The target was a Rap1a immunity protein domain-containing protein from Cohaesibacter, possibly a single domain of it: MLYAIALLFWLFHGEPSVAFEPKGFTGEKFLGACLSDDPLQQRACNDYFSAVIQSYKMGGGVVYVQTHARIEDEKERSRAIWEALQVCHGAAFNPKEAQSDVIKHLQQNPSMQRSSADLMIIVSLMEMFPCN

The starting design was a 93-residue minibinder: MSEEMQKAAQELFKAADEGTFDFDKMSPKAKELFKEFLRQLGLNPDEVIDKLRNEHGPMRLNMTFAFLLRAVRRNPKVQEKLLAAIEKLAKKQ

A model of the two together, with the target as the first chain:
Amino acid sequence: MLYAIALLFWLFHGEPSVAFEPKGFTGEKFLGACLSDDPLQQRACNDYFSAVIQSYKMGGGVVYVQTHARIEDEKERSRAIWEALQVCHGAAFNPKEAQSDVIKHLQQNPSMQRSSADLMIIVSLMEMFPCN
Amino acid sequence: MSEEMQKAAQELFKAADEGTFDFDKMSPKAKELFKEFLRQLGLNPDEVIDKLRNEHGPMRLNMTFAFLLRAVRRNPKVQEKLLAAIEKLAKKQ
């Protein structure tokens, strides 16, 4: 029984790959909801974006504490977590403006629309708020 | 013995990669593997799952867990924690 081979494939295959076709909620479906005139679709857009942002930061906080000492100040801790997650948005981060900018970024980059929506939102933020 | 842990790990990562991760729909072995992964990260799994579900809802619970799994590929410390969970559960079986 070669239990490690398939796991090594998943662990060391690298970045989330285009070789795995997403079957869930895609960037195209997210963008369609955000651009719709339907109020229910607009609400779904807003709720989904908020969920992605908060979930990424929350998961990132768990990862952050594996390698960093705890920062007591919540505001400073929050910024440090985002920076460790490769999103360097600065002090003036506005979630509503970020959502609007991500939507524009996805519209300008059609190749991103075929991938998982949650990942494409995060990649867009990383490209918009790069860390030097 | 470890074949079941391989299938459990594949189930978790496939769901995370496909954007269909749903903890409540995972197999019993996949659930146990993920809970042990949380323990290796220094968390109480039942407490964390209940708190995320009650305070944030199932969508954010599942997205948070998917992001944790995706972090394994880029964080050696997190990789070590997942491998420790797999080894521990494989030795029990």

The site was largely helical. Binder helix 4 lay along target residues Y48 to V62 and reached target D118 and I122. Binder helix 1 met the target's N-terminal helix and its K23–G24 loop, while the other helices lined the edges. All structures and outcomes described here were computed, not measured, with each design assessed at its predicted interface. Each mutant was built on the best design so far, the current lead.

## Mutant 1: S2I and V78I

Binder S2 grazed target Y3, and V78, in helix 5, packed on target V63. Following these mutations, the binder was predicted to bind more weakly, and the starting design remained the lead. I2 found no steady partner, while I78 touched target V63 and Q66. Binder Q79 gained target F12, but R60 lost its packing on target Q54. The larger side chains may have shifted the fit unfavorably.

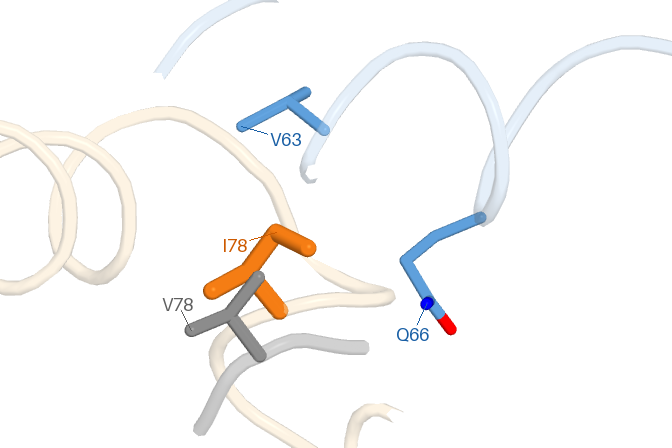
Close-up of V78I with target V63 and Q66, showing the old side chain in gray, the new one in orange and target residues in blue. Here and below, any dashes link polar atoms that lie close in one sampled model; the description keeps to bonds found in a majority of the models.

## Mutant 2: M1Y and K14R

Binder M1 had no stable contact, and K14, in helix 1, only brushed target W10. The pair seemed neutral for predicted binding and was not kept. Y1 packed on target Y3, and R14 made no lasting contact. New packing elsewhere may have been offset by losses, including binder E18's backbone hydrogen bond to target K23.

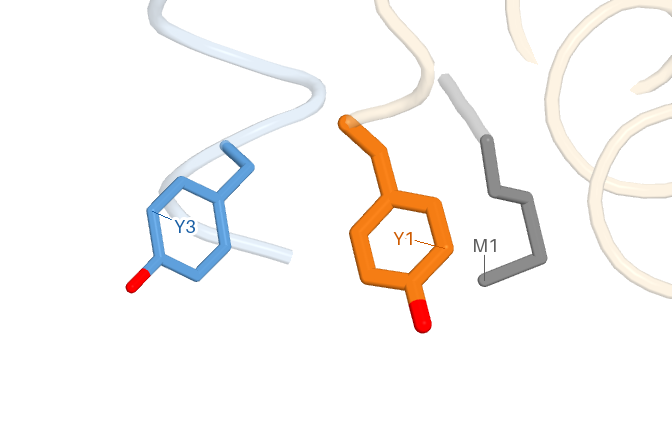
Close-up of M1Y with target Y3, with the old binder laid onto the new pose.

## Mutant 3: K14Q and R60K

Binder K14 lay at the fringe near target W10. R60, in helix 4, packed on target A51 and Q54 and hydrogen-bonded to Q54. The modelled interaction gained strength, and this mutant became the current lead. Q14 had no steady contact. K60 kept the A51 packing and the Q54 hydrogen bond, and binder Q79 picked up target F12. The slimmer lysine may have fitted more easily, but neither mutation could be credited alone.

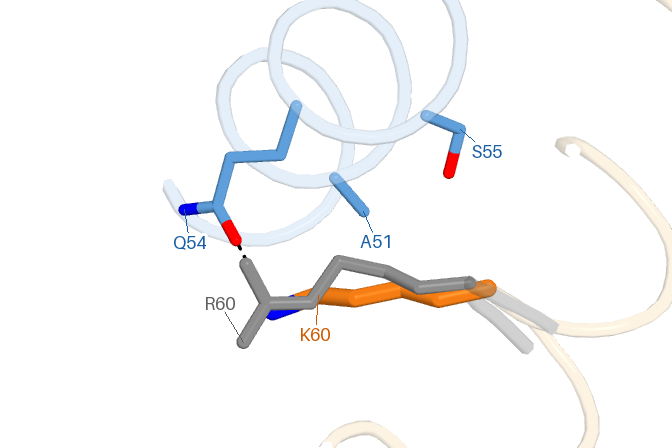
Close-up of R60K with target A51, Q54 and S55.

## Mutant 4: Q6H and R70A

Binder Q6, in helix 1, grazed target Y3, and R70, in helix 4, formed a salt bridge with target D118. In the model this mutant looked like a step backward, and it was dropped. H6 only skimmed target W10, and A70 lost touch with the target. Removal of the charge pair was the likelier cause.

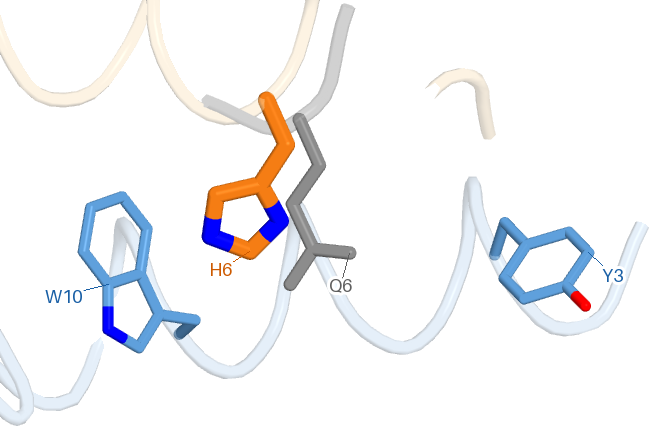
Close-up of Q6H with target Y3 and W10.

## Mutant 5: F67Q and A71Q

Both positions lay in binder helix 4. F67 packed among target V52, S55, Y56, D118 and I122, while A71 just reached target V63. Predicted binding was much weaker, so the lead stood. Q67 retained only target Y56, and Q71 packed on target V63. A flexible polar amide was probably a poor substitute for an aromatic ring in this largely nonpolar pocket.

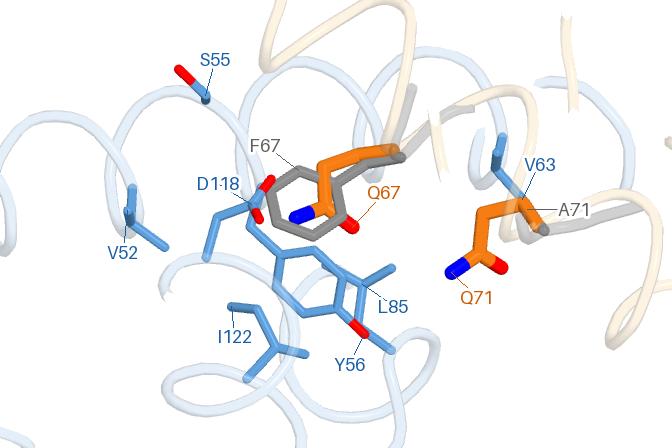
Close-up of F67Q and A71Q with target V52, S55, Y56, V63, L85, D118 and I122.

## Mutant 6: Q6M and A71F

Binder Q6 and A71 made only glancing contact, with target Y3 and V63 respectively. With these mutations, the design ranked above the current lead in predicted binding and replaced it. M6 packed on target L7 and L8, and F71 settled against target Y56, G59, G60, V63 and L85. Binder R70 also gained target L119. Glycines leave room on a helix surface, and the ring plausibly filled a hollow that alanine could not, although M6 may also have contributed.

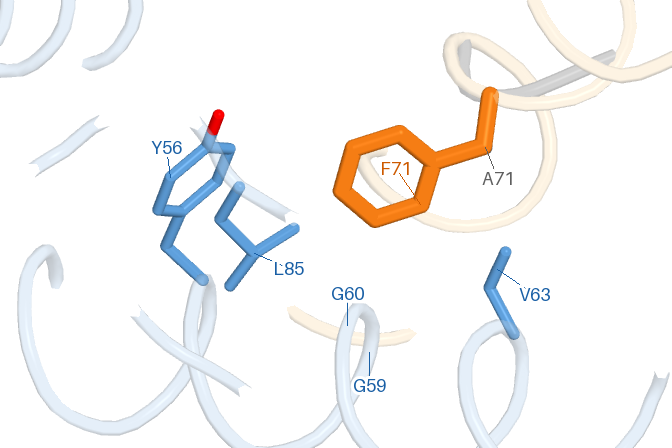
Close-up of A71F with target Y56, G59, G60, V63 and L85.

## Mutant 7: M6I and L61A

Binder M6 rested on target L7 and L8, whereas L61, in helix 4, had no steady target contact. After these mutations, the binder was predicted to bind far more weakly and was set aside. I6 touched target Y3 and L7, and A61 remained out of contact. Binder E18 lost its backbone hydrogen bonds to target K23 and G24, and L52 lost target M58. These scattered losses suggested that L61 might have supported the binder's own fold, though it was not tested alone.

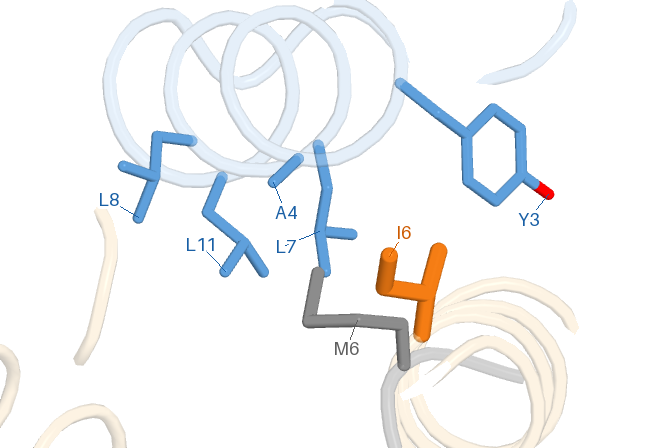
Close-up of M6I with target Y3, A4, L7, L8 and L11.

## Mutant 8: T64Q and K81Y

Binder T64, in helix 4, packed on target M58, and K81, in helix 5, brushed target Q66. The pair appeared to hurt predicted binding severely and was discarded. The complex could not be modelled with confidence, so no new contacts could be assigned. Glutamine may have been too long for the space between the helices, but an effect of Y81 could not be excluded.

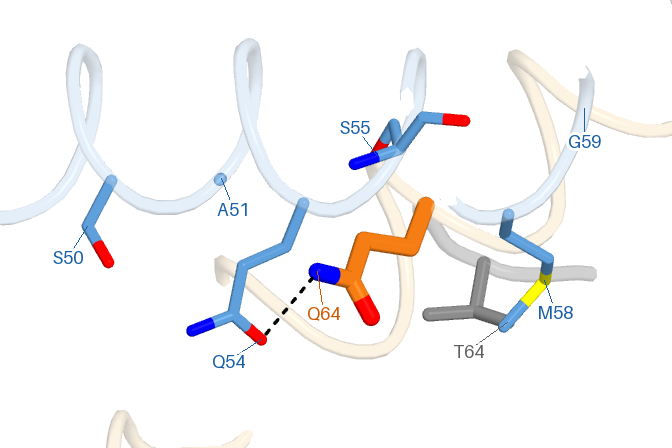
Close-up of T64Q with target S50, A51, Q54, S55, M58 and G59.

## Mutant 9: A9T and R70L

Binder A9, in helix 1, had no regular partner, while R70 paired with target D118 and packed on target L119. The computed interaction lost a great deal of strength against the current lead, which was retained. T9 packed on target L11 and L70 on target P16. The salt bridge disappeared, as did binder K60's backbone hydrogen bond to target S55. New nonpolar contacts apparently could not replace these polar ones.

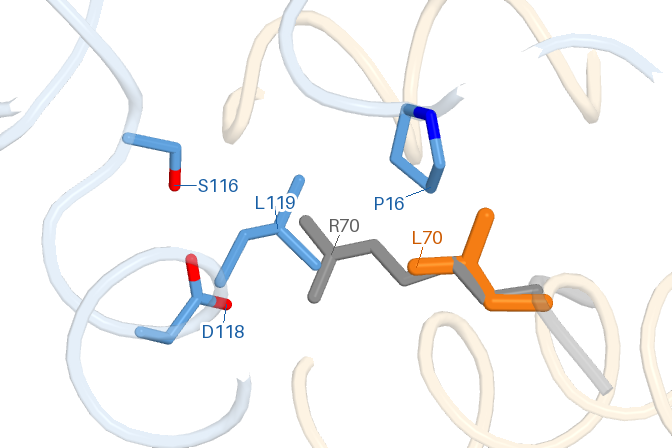
Close-up of R70L with target P16, S116, D118 and L119.

## Mutant 10: Q10E and D17E

In binder helix 1, Q10 packed on target L7 and D17 on target F20. The mutant looked level with the current lead in the prediction and was not adopted. E10 hydrogen-bonded to target Y3, and E17 stayed on target F20, while binder R73 lost its contacts with target L11 and F12. Gains and losses may have cancelled.

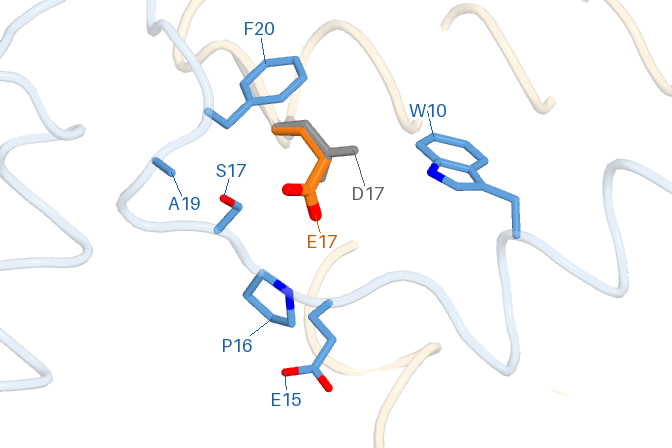
Close-up of D17E with target W10, E15, P16, S17, A19 and F20.

## Mutant 11: R70Y and F71W

Binder R70 engaged target D118 and L119, and F71 occupied the hollow beside target G59 and G60. Binding after these mutations was predicted to be weaker, leaving the lead unchanged. Y70 packed on target L119 and M126 but offered D118 no charge. W71 touched target Y56, V63, L85 and Q86 but neither glycine, suggesting that the larger ring sat less deeply. Either change could have been responsible.

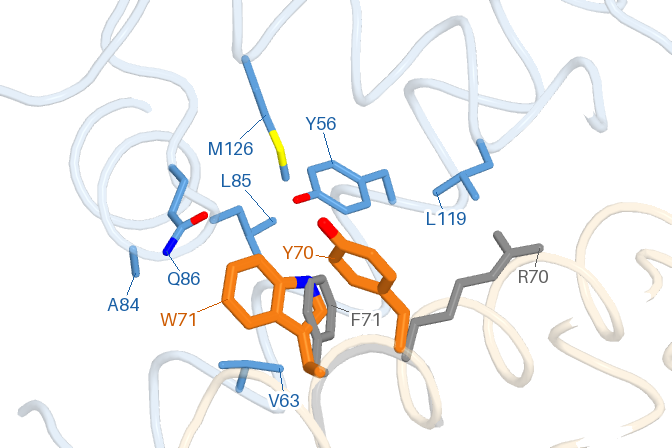
Close-up of F71W and R70Y with target Y56, V63, A84, L85, Q86, L119 and M126.

## Mutant 12: M6T and K81R

Binder M6 packed on target L7 and L8, and K81 lightly touched target Q66. With this pair, the design ranked alongside the current lead in predicted binding and did not displace it. T6 had no steady contact, while R81 hydrogen-bonded to target Q66. Either the new bond compensated or the methionine packing had mattered little.

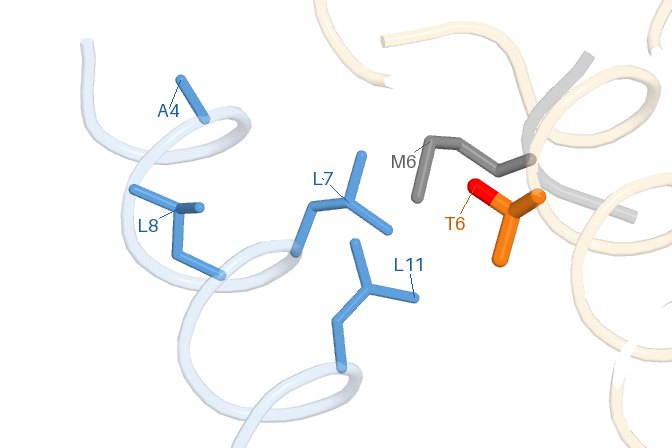
Close-up of M6T with target A4, L7, L8 and L11.

## Mutant 13: T64H and R70Y

Binder T64 lay against target M58, and R70 against target D118 and L119. Following these mutations, the binder was expected to bind far more weakly and was not carried forward. No reliable binding pose emerged. Mutant 11 had kept a pose with R70Y, so the bulky histidine was the stronger suspect, echoing the result with glutamine at position 64.

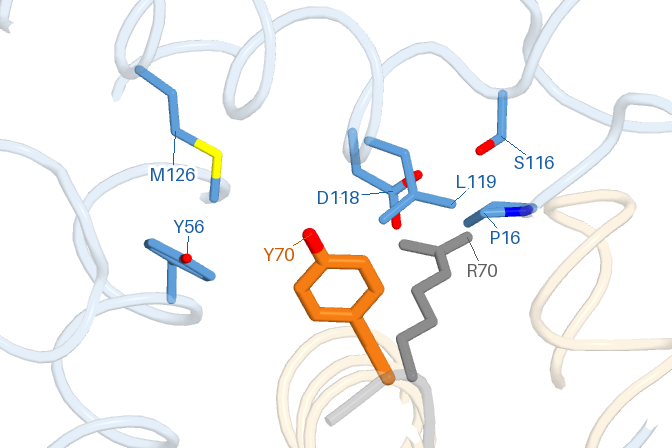
Close-up of R70Y with target P16, Y56, S116, D118, L119 and M126.

## Mutant 14: M6Y and F71E

Binder M6 contacted target L7 and L8, and F71 spanned target Y56, G59, G60, V63 and L85. The pair seemed very harmful to modelled binding, and the lead held. Y6 kept both leucines and added target A4, but E71 retained only target V63. Binder R74 formed new hydrogen bonds to target Y56 and the L85 backbone. These probably could not make up for exchanging a well-packed ring for a carboxylate on a nonpolar surface.

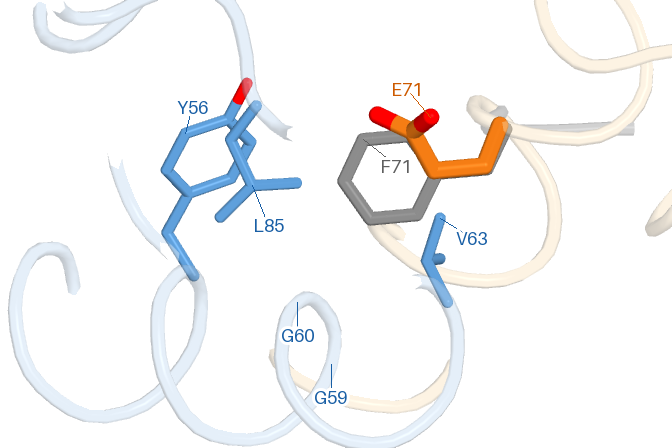
Close-up of F71E with target Y56, G59, G60, V63 and L85.

## Mutant 15: E18S and K60Y

Binder E18 made backbone hydrogen bonds with target K23 and G24, plus packing and a salt bridge with K23. K60 packed on target A51 and hydrogen-bonded to target Q54 and, through backbone, S55. The predicted interaction lost strength against the current lead, which stayed. S18 merely skirted the loop, and Y60 packed on target Q54, S55 and M58 without those hydrogen bonds. Binder L52 and H56 also lost target M58. Both polar anchors were gone, and either could have accounted for the decline.

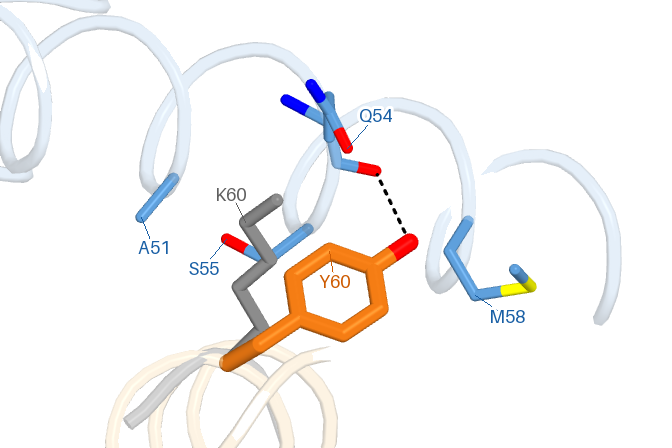
Close-up of K60Y with target A51, Q54, S55 and M58.

## Mutant 16: F71D and L83F

Binder F71 sat between target Y56 and L85, and L83, in helix 5, packed on target L8 and F12. This mutant looked like a setback in the model and was not retained. D71 touched only target V63, as glutamate had, again suggesting that an acid suited the hollow poorly. F83 moved onto target L7 and L8, and binder Q79 lost target F12.

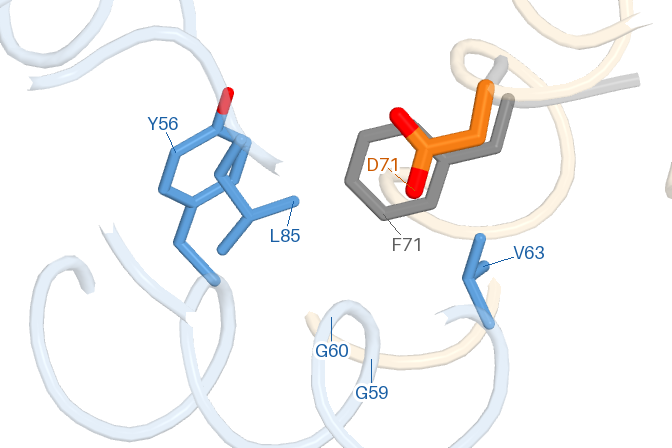
Close-up of F71D with target Y56, G59, G60, V63 and L85.

## Mutant 17: F13Y and T64S

Binder F13, in helix 1, packed on target L11, and T64 on target M58. Computed binding was much weaker, and the lead was kept. Y13 still contacted target L11, but S64 only grazed target S55, M58 and G59. Threonine's methyl group may have completed a close fit that serine underfilled and larger residues crowded, although the added hydroxyl on Y13 could also have been costly.

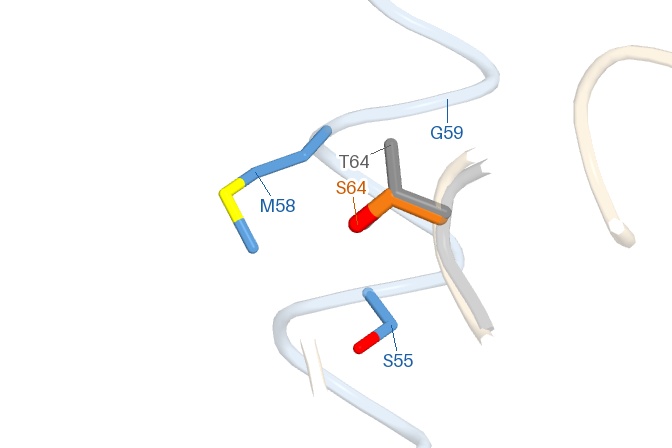
Close-up of T64S with target S55, M58 and G59.

## Mutant 18: L52K and L83F

Binder L52, in helix 3, packed on target M58, and L83 on target L8 and F12. With these mutations, the design fell far below the current lead in predicted binding and was dropped. K52 scarcely reached target M58, and F83 kept only target F12. Binder M63 also lost target A51. Lysine probably covered the nonpolar methionine poorly, but L83F had now appeared in two losing mutants and may have shared the blame.

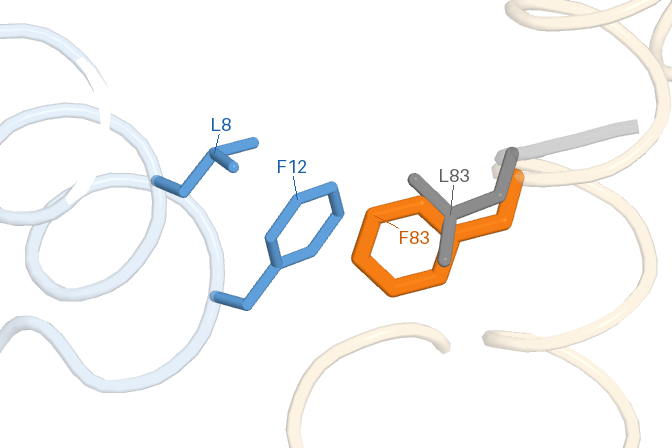
Close-up of L83F with target L8 and F12.

## Mutant 19: Q10E and F67Y

Binder Q10 touched target L7, and F67 filled the pocket formed by target V52, S55, Y56, D118 and I122. After these mutations, the binder was predicted to bind more weakly, and the lead was unchanged. E10 packed on target L7 and W10. Y67 hydrogen-bonded to target D118 but lost target V52, while binder E18 and T20 lost contacts with the target's K23–G24 loop. Since Q10E had been tolerated in mutant 10, the tyrosine hydroxyl was the likelier cause, perhaps by shifting the ring.

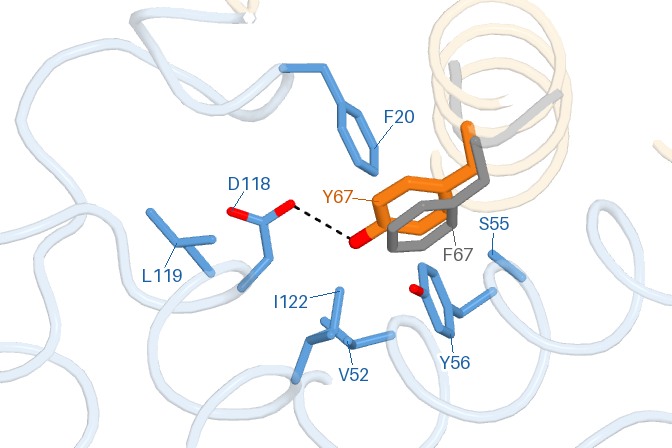
Close-up of F67Y with target F20, V52, S55, Y56, D118, L119 and I122.

## Final design and requirements of the site

The best design overall was mutant 6, carrying Q6M, K14Q, R60K and A71F: MSEEMMKAAQELFQAADEGTFDFDKMSPKAKELFKEFLRQLGLNPDEVIDKLRNEHGPMKLNMTFAFLLRFVRRNPKVQEKLLAAIEKLAKKQ

Its interface was modelled with confidence, and its predicted binding ranked far above that of the starting design.

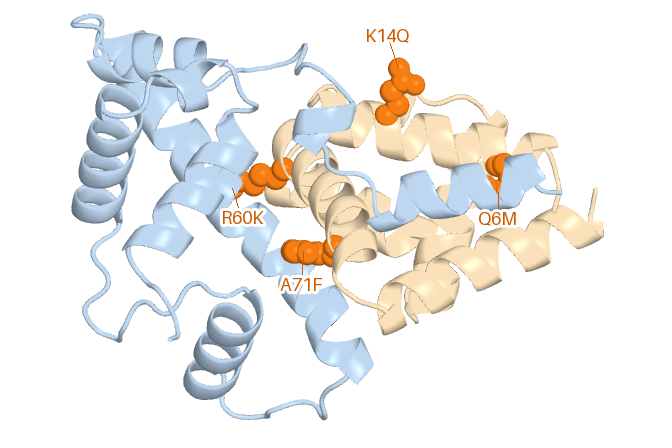
The whole final complex, with the target in pale blue, the binder in pale orange and side chains that differ from the start as orange spheres.

Because mutations came in pairs, preferences at single positions remained inferences. The predictions favored an interface carried by binder helix 4, with phenylalanine at 67 against target V52, Y56 and I122, and phenylalanine at 71 over target G59 and G60. They also favored threonine at 64 beside target M58, arginine at 70 opposite target D118, and lysine at 60 bonding to target Q54. Binder M63 and L68 added nonpolar packing but were never varied.

Around this core, the better-ranked designs kept leucine at binder positions 52, 61 and 83, and glutamate at 18 against target K23. Binder positions 1, 6, 10, 14, 17 and 81 each tolerated at least one substitution. The predictions argued against polar or acidic residues at binder 67 and 71, larger rings there, resizing residue 64, and removing the charge at 70. New contacts at the edges generally did not rescue designs that disturbed this core.